The target is actin-related protein 2/3 complex subunit 5 from land plants: MAEEGGRSGGGGGEDREDEDEDSEPVEAIINRIELKSRQVEWLLKSAQYAEALKTALDDSPTKTRDETCKSANWVVVHRVLMASKDTDALLSTLESEFYDILMKYIYRGLSTGDRPTCEQCLRLHEKLTEKAGMGCIVRALADKRHTV

The starting binder is a nanobody: QVQLQESGGGLVQAGGSLRLSCAASGRVPRFLAAGWYRQAPGKEREFVATILFDGSTEYADSVKGRFTISRDNAKNTVYLQMNSLKPEDTAVYYCAASLGILAINPSGEEAYKYWGQGTQVTVSS

This is the structural model for those sequences.
Amino acid sequence: MAEEGGRSGGGGGEDREDEDEDSEPVEAIINRIELKSRQVEWLLKSAQYAEALKTALDDSPTKTRDETCKSANWVVVHRVLMASKDTDALLSTLESEFYDILMKYIYRGLSTGDRPTCEQCLRLHEKLTEKAGMGCIVRALADKRHTV
Amino acid sequence: QVQLQESGGGLVQAGGSLRLSCAASGRVPRFLAAGWYRQAPGKEREFVATILFDGSTEYADSVKGRFTISRDNAKNTVYLQMNSLKPEDTAVYYCAASLGILAINPSGEEAYKYWGQGTQVTVSS
Repeated sequence: MAEEGGRSGGGGGEDREDEDEDSEPVEAIINRIELKSRQVEWLLKSAQYAEALKTALDDSPTKTRDETCKSANWVVVHRVLMASKDTDALLSTLESEFYDILMKYIYRGLSTGDRPTCEQCLRLHEKLTEKAGMGCIVRALADKRHTV
Repeated sequence: QVQLQESGGGLVQAGGSLRLSCAASGRVPRFLAAGWYRQAPGKEREFVATILFDGSTEYADSVKGRFTISRDNAKNTVYLQMNSLKPEDTAVYYCAASLGILAINPSGEEAYKYWGQGTQVTVSS
């Protein structure tokens, strides 16, 4: 909906890859993540963990190469992942369209070296793999184009 | 290049208040996180407060209820309102900011790439 942007002249990388990324301004992307974060906070205060997770994952900034945008959405996702040790509550209603993006965030969490985050991400990795199959792992690790 | 400049420090009586400002200059980026640290003479620098891009905040236990961090994105400025000041709050206060990535823990120093030069706060008894 709020897709906005002028055509960005190519710097590095393949021209087609850069043109496939919407040239939406970084500020617009971060503003949407800020609004999403407030909704997530409200959902978490209401103990609506599965809805908070869906909200955090929806419209993840995978098309931008801006690391601030990616890190901002990671902050929101991480907040949800750590909000409950009940991984069943977190994943209970998650639609299959979110499996690949969640797996990407799980691997981002594992890469942090933060013990509590890694422990939770390992629990989620096991449960998501049971739901989604091992193809989800392969797609998440192989996709270098739409990263989190 | 981002440069941070603190202001608002000074001498104040115990029980008083001060408001610190941290202005970002140069090509001004959108901060993922911004915060305040302080260092008293002979001590290690310690976390005071941080505010994230979405307005969420975290405070050191020693300042909770007395200090309030806030920001003005239009001015690229972060503030620290310090109330009920104690002699133990005497320190050089540093502003710090992050544009991306790194640490999950925004209260850790390693989360911040940019640092100001500091402003002295002295609280007399």

The site is mostly helical, taking in target residues from Val26 to Arg38, Glu67 to Arg79 and Arg108 to Thr117. Numbering runs sequentially along each chain, not by an antibody scheme. All structures and binding effects here are computed, not measured. Each mutant is built on and compared with the parent, the best design so far.

What happens with Arg30 to Met, Phe53 to His and Asp54 to Trp? Arg30, in CDR1, forms salt bridges with target Glu27 and Glu34. In CDR2, Phe53 rests against target Ile33, Glu34, Ala72 and Val75, while Asp54 bonds to target Ser37 and Arg79. The trio is predicted to impair binding severely. No reliable pose emerges, plausibly because charge pairs and nonpolar packing are disturbed together.

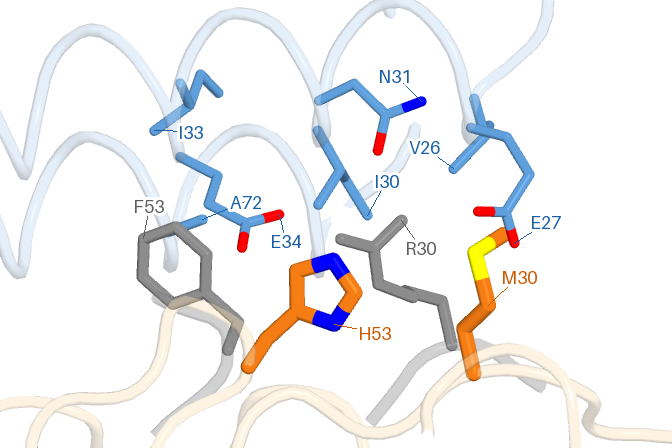
Phe53 to His and Arg30 to Met on the parent's pose, with old side chains gray, new ones orange and target residues, including Glu27, Ile33 and Glu34, blue. Only one of the repeated predictions is pictured each time, with dashes for its possible hydrogen bonds; some don't hold up in repeat predictions, and the text doesn't count them.

What about Arg30 to Met with Phe53 to Thr and Ile104 to Thr? Ile104, in CDR3, lies against target His78, Thr112, Asp114 and Thr117. The calculation strongly disfavors this mutant and cannot place it confidently. With three contact points altered, none can be blamed alone.

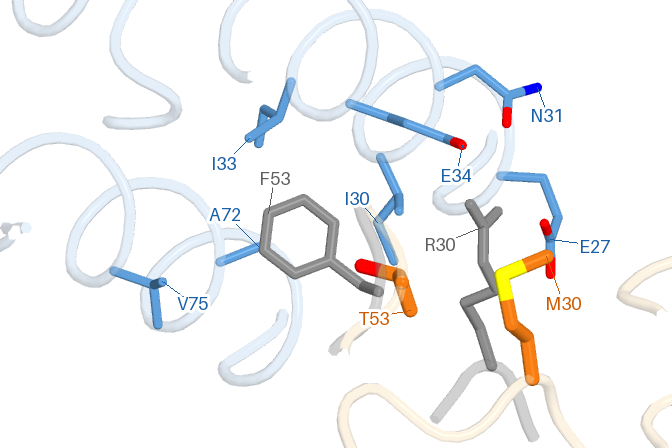
Arg30 to Met and Phe53 to Thr on the parent's pose, near target Glu27, Glu34 and Val75.

How do Pro29 to Ser and Ile104 to Phe fare? Pro29, in CDR1, has no steady contact, while Ile104 covers the patch by target His78. The pair is expected to enhance affinity and becomes the parent. Ser29 stays free, Phe104 shifts to target Val75, and binder Ile101 gains a backbone hydrogen bond with target Arg108. CDR3 may settle better, though either mutation could be responsible.

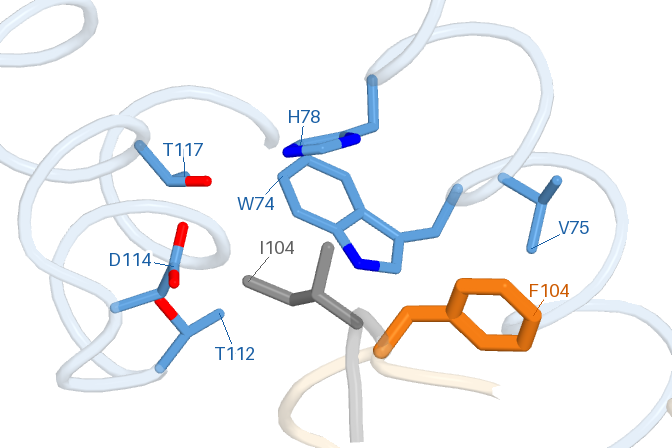
Ile104 to Phe, with target Val75, His78 and Thr112.

What follows from Leu32 to Val, Ala103 to Pro and Gly108 to Ser? Leu32, in CDR1, meets target Ser71 and Ala72; in CDR3, Ala103 touches target Thr112 and Gly108 has no regular partner. The result is far inferior by the score. Val32 trades target Ala72 for Thr68, Pro103 only grazes Thr112, and binder Asp54 loses packing against target Glu34. These losses may outweigh new contacts elsewhere in CDR3.

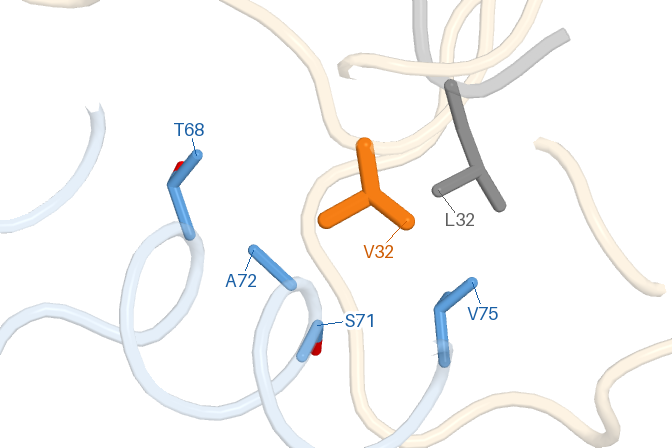
Leu32 to Val, beside target Thr68, Ser71 and Ala72.

And Leu32 to Phe with Leu99 to Asn? Leu32 sits as before, and Leu99, in CDR3, makes a backbone hydrogen bond with target Thr68. Predicted binding is essentially unchanged, so the parent stays. Phe32 spreads to target Thr68 and Val75, and Asn99 keeps backbone bonding to Thr68. Binder Phe53 loses Val75, however, and framework Arg71 loses its salt bridge to target Glu34, so gains and losses may cancel.

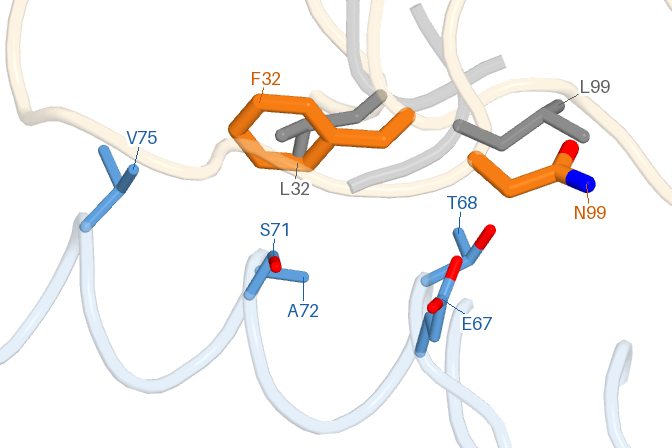
Leu32 to Phe and Leu99 to Asn, with target Thr68, Ala72 and Val75.

What does Phe53 to Tyr do alone? The original ring sits among target Ile33, Glu34, Ala72 and Val75. The mutation is computed to be highly unfavorable, with no dependable pose. Tyrosine adds only a hydroxyl, which probably finds neither room nor a partner in this largely nonpolar pocket.

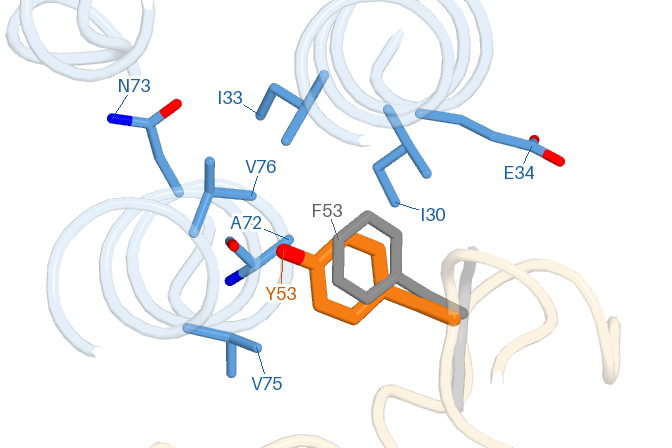
Phe53 to Tyr on the parent's pose, among target Ile33, Ala72 and Val75.

How about Phe53 to Trp, Leu102 to Pro and Phe104 to Tyr? Phe53 fills that pocket, Leu102 in CDR3 brushes target Arg108 and Thr112, and Phe104 touches target Val75. The set is expected to reduce affinity sharply. Its placement is uncertain; an oversized ring or a proline-constrained loop could contribute.

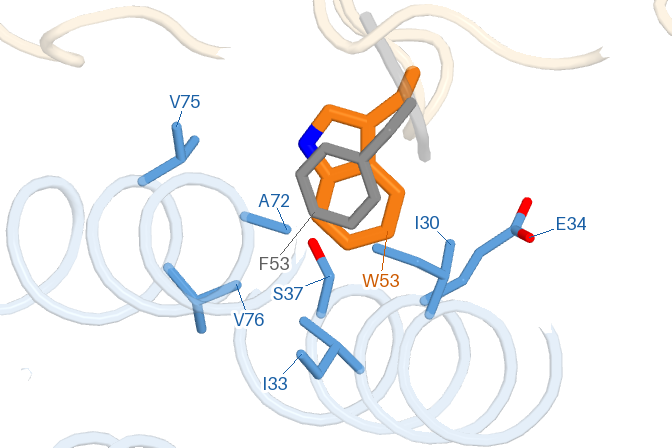
Phe53 to Trp, with target Ile33, Ala72 and Val76.

What comes of Phe53 to Asn, Asp54 to His and Leu99 to Thr? These replace the pocket ring, the acid paired with target Arg79 and the residue bonded to target Thr68. This mutant is heavily disfavored by the calculation. No convincing complex results, perhaps because CDR2 gives up both hydrophobic bulk and negative charge.

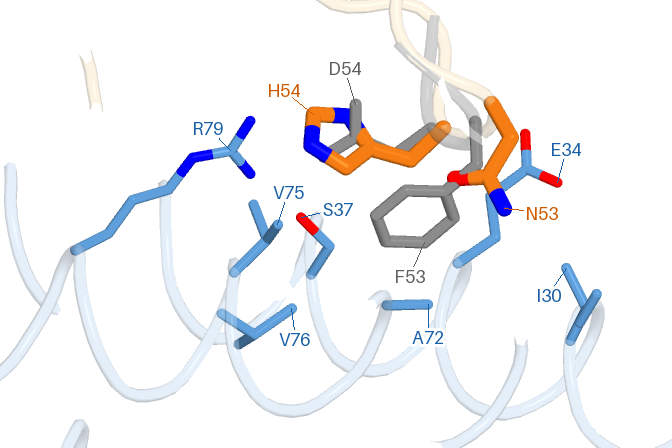
Phe53 to Asn and Asp54 to His on the parent's pose, near target Ser37, Val75 and Arg79.

What is the effect of Pro106 to Phe? This CDR3 proline has no lasting target contact. The mutation is predicted to improve binding and is carried forward. Phe106 only skims target Val75, but binder Ile101 exchanges its bond to target Arg108 for packing against Ser71 and Trp74, and binder Arg30 adds packing with target Glu27. The benefit may be largely indirect, with the loop rearranging once the proline is gone.

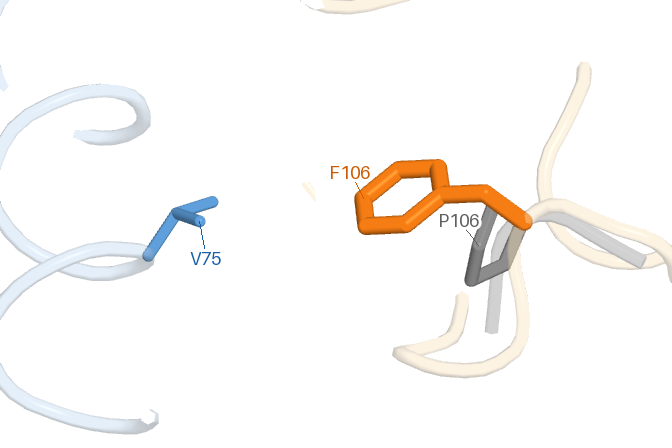
Pro106 to Phe, beside target Val75.

Where do Ser29 to Asp, Phe53 to Leu and Phe104 to Arg lead? In the new parent, Ser29 touches target Val26, Phe53 meets target Ile30, Ile33, Ala72 and Val75, and Phe104 lies against target Trp74 and His78. By the score, the mutant is greatly inferior. Without a trustworthy pose, the missing rings and added charges are only suspects.

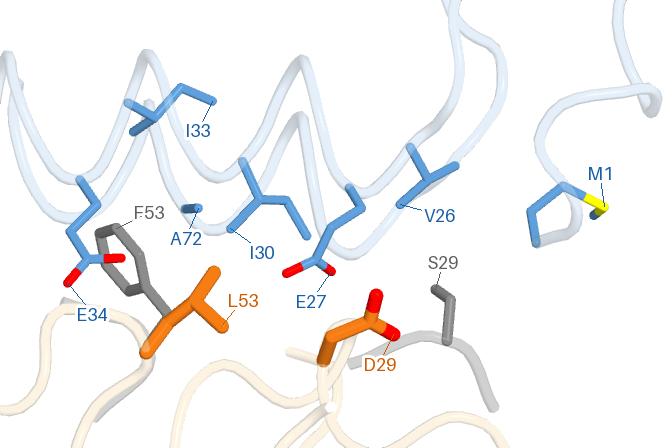
Phe53 to Leu and Ser29 to Asp on the parent's pose, with target Val26, Ile30 and Ile33.

What if the mutations are Ser29 to Ile and Phe53 to Ile? The contact with target Val26 and the pocket are again involved. The pair is predicted to impair binding greatly. Ile29 has no steady partner, and Ile53 touches target Ile30, Thr68 and Ala72 but misses Ile33 and Val75. Binder Arg30 also loses its bonds to target Asn31 and Glu34. A branched side chain apparently cannot stand in for the flat ring, though Ile29 may share the blame.

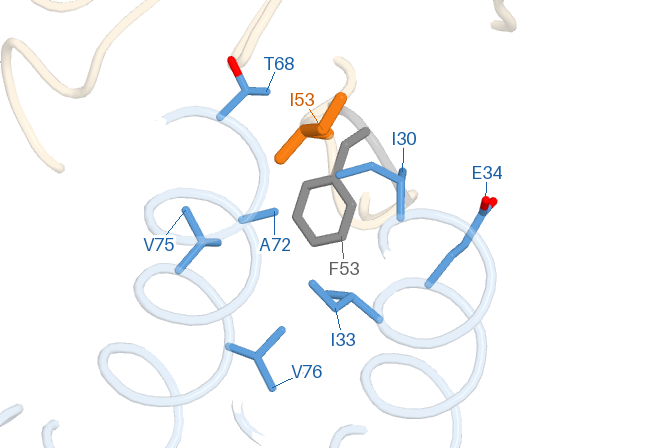
Phe53 to Ile, among target Ile30, Thr68 and Ala72.

How does Leu32 to Tyr compare? The leucine now contacts target Ser71, Ala72 and Val75. A large reduction in affinity is expected, and the pose is unresolved. Since Phe was tolerated here in an earlier mutant, burying the hydroxyl is the likelier problem than ring size.

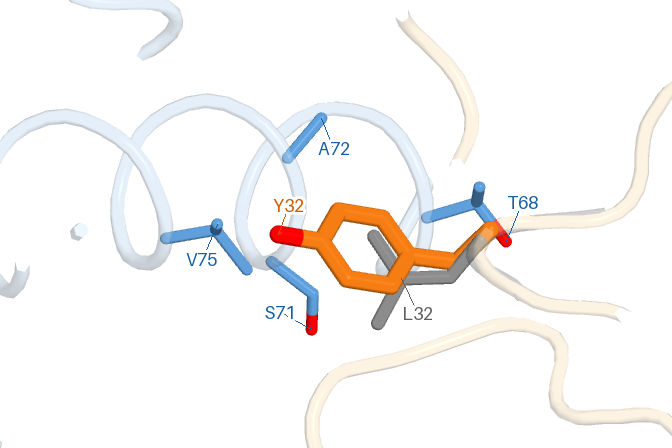
Leu32 to Tyr on the parent's pose, near target Ser71, Ala72 and Val75.

What about Gly55 to Ile? This CDR2 glycine makes no consistent target contact. The change is computed to be very unfavorable and leaves no reliable pose. Contacts do not explain this, though the turn beside binder Phe53 and Asp54 may need glycine's flexibility.

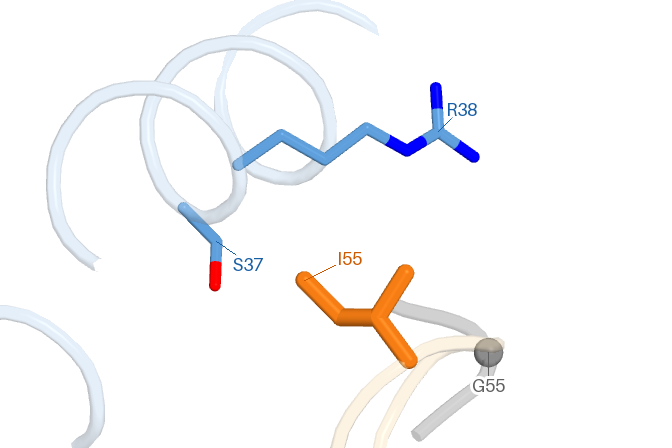
Gly55 to Ile, with target Ser37 and Arg38.

And Gly100 to Tyr? This CDR3 glycine lightly touches target Ser71. The calculation strongly disfavors the mutation and settles on no clear pose. A bulky, rigid ring may not fit so near the target helix.

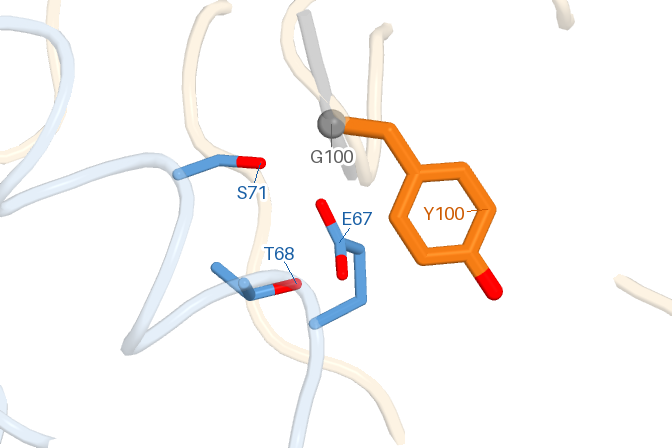
Gly100 to Tyr on the parent's pose, beside target Glu67, Thr68 and Ser71.

What happens with Gly100 to Glu, Ile101 to Met and Phe104 to Leu? Gly100 grazes target Ser71, Ile101 lies against target Ser71, Trp74 and Val75, and Phe104 meets target Trp74 and His78. This mutant is superior by the score and becomes the parent. Met101 keeps Trp74 and Val75 and makes a backbone hydrogen bond with Ser71, while Leu104 extends to target Thr112, Asp114 and Thr117. Binder Phe106 now rests on Val75. Flexible nonpolar side chains may fit this surface better. Glu100 sits near the like-charged target Glu67, so it may be merely tolerated.

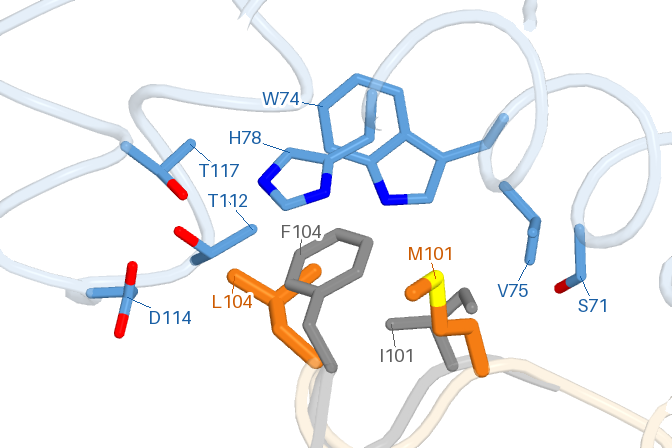
Phe104 to Leu and Ile101 to Met, with target Trp74, Val75, His78 and Thr112.

That mutant is the best overall, predicted to bind far better than the start. It carries Pro29 to Ser, Gly100 to Glu, Ile101 to Met, Ile104 to Leu and Pro106 to Phe: QVQLQESGGGLVQAGGSLRLSCAASGRVSRFLAAGWYRQAPGKEREFVATILFDGSTEYADSVKGRFTISRDNAKNTVYLQMNSLKPEDTAVYYCAASLEMLALNFSGEEAYKYWGQGTQVTVSS

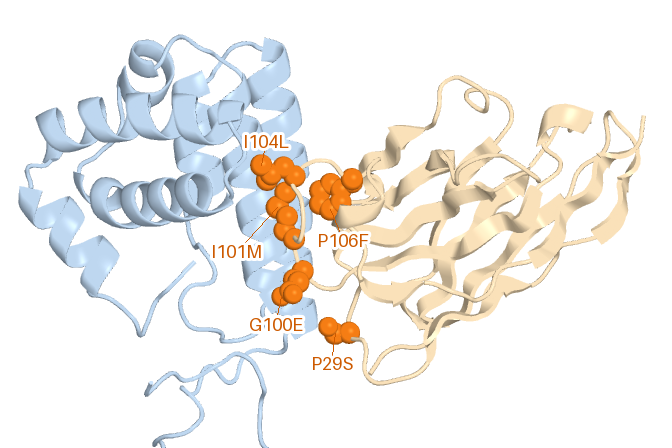
The final complex, with the target pale blue, the binder pale orange and side chains that differ from the start as orange spheres.

For this target, the predictions favor a binder with Phe53 in the pocket formed by target Ile33, Glu34, Ala72 and Val75. Every mutant replacing it fares far worse, although only Tyr is tested alone. Around it, the favored designs keep complementary polar groups: Arg30 for target Glu27 and Glu34, framework Arg71 for Glu34, and Asp54 and Ser56 for target Arg79. Leu suits binder position 32, where Phe also appears acceptable.

In CDR3, the predictions favor nonpolar side chains at 101, 104 and 106, best seen as Met, Leu and Phe together, over target Trp74, Val75 and His78, with backbone hydrogen bonds to target Thr68 and Ser71. They argue against Tyr at binder positions 32, 53 or 100, Ile in place of Gly55, and combinations that strip the charge from Arg30 or Asp54 while replacing Phe53.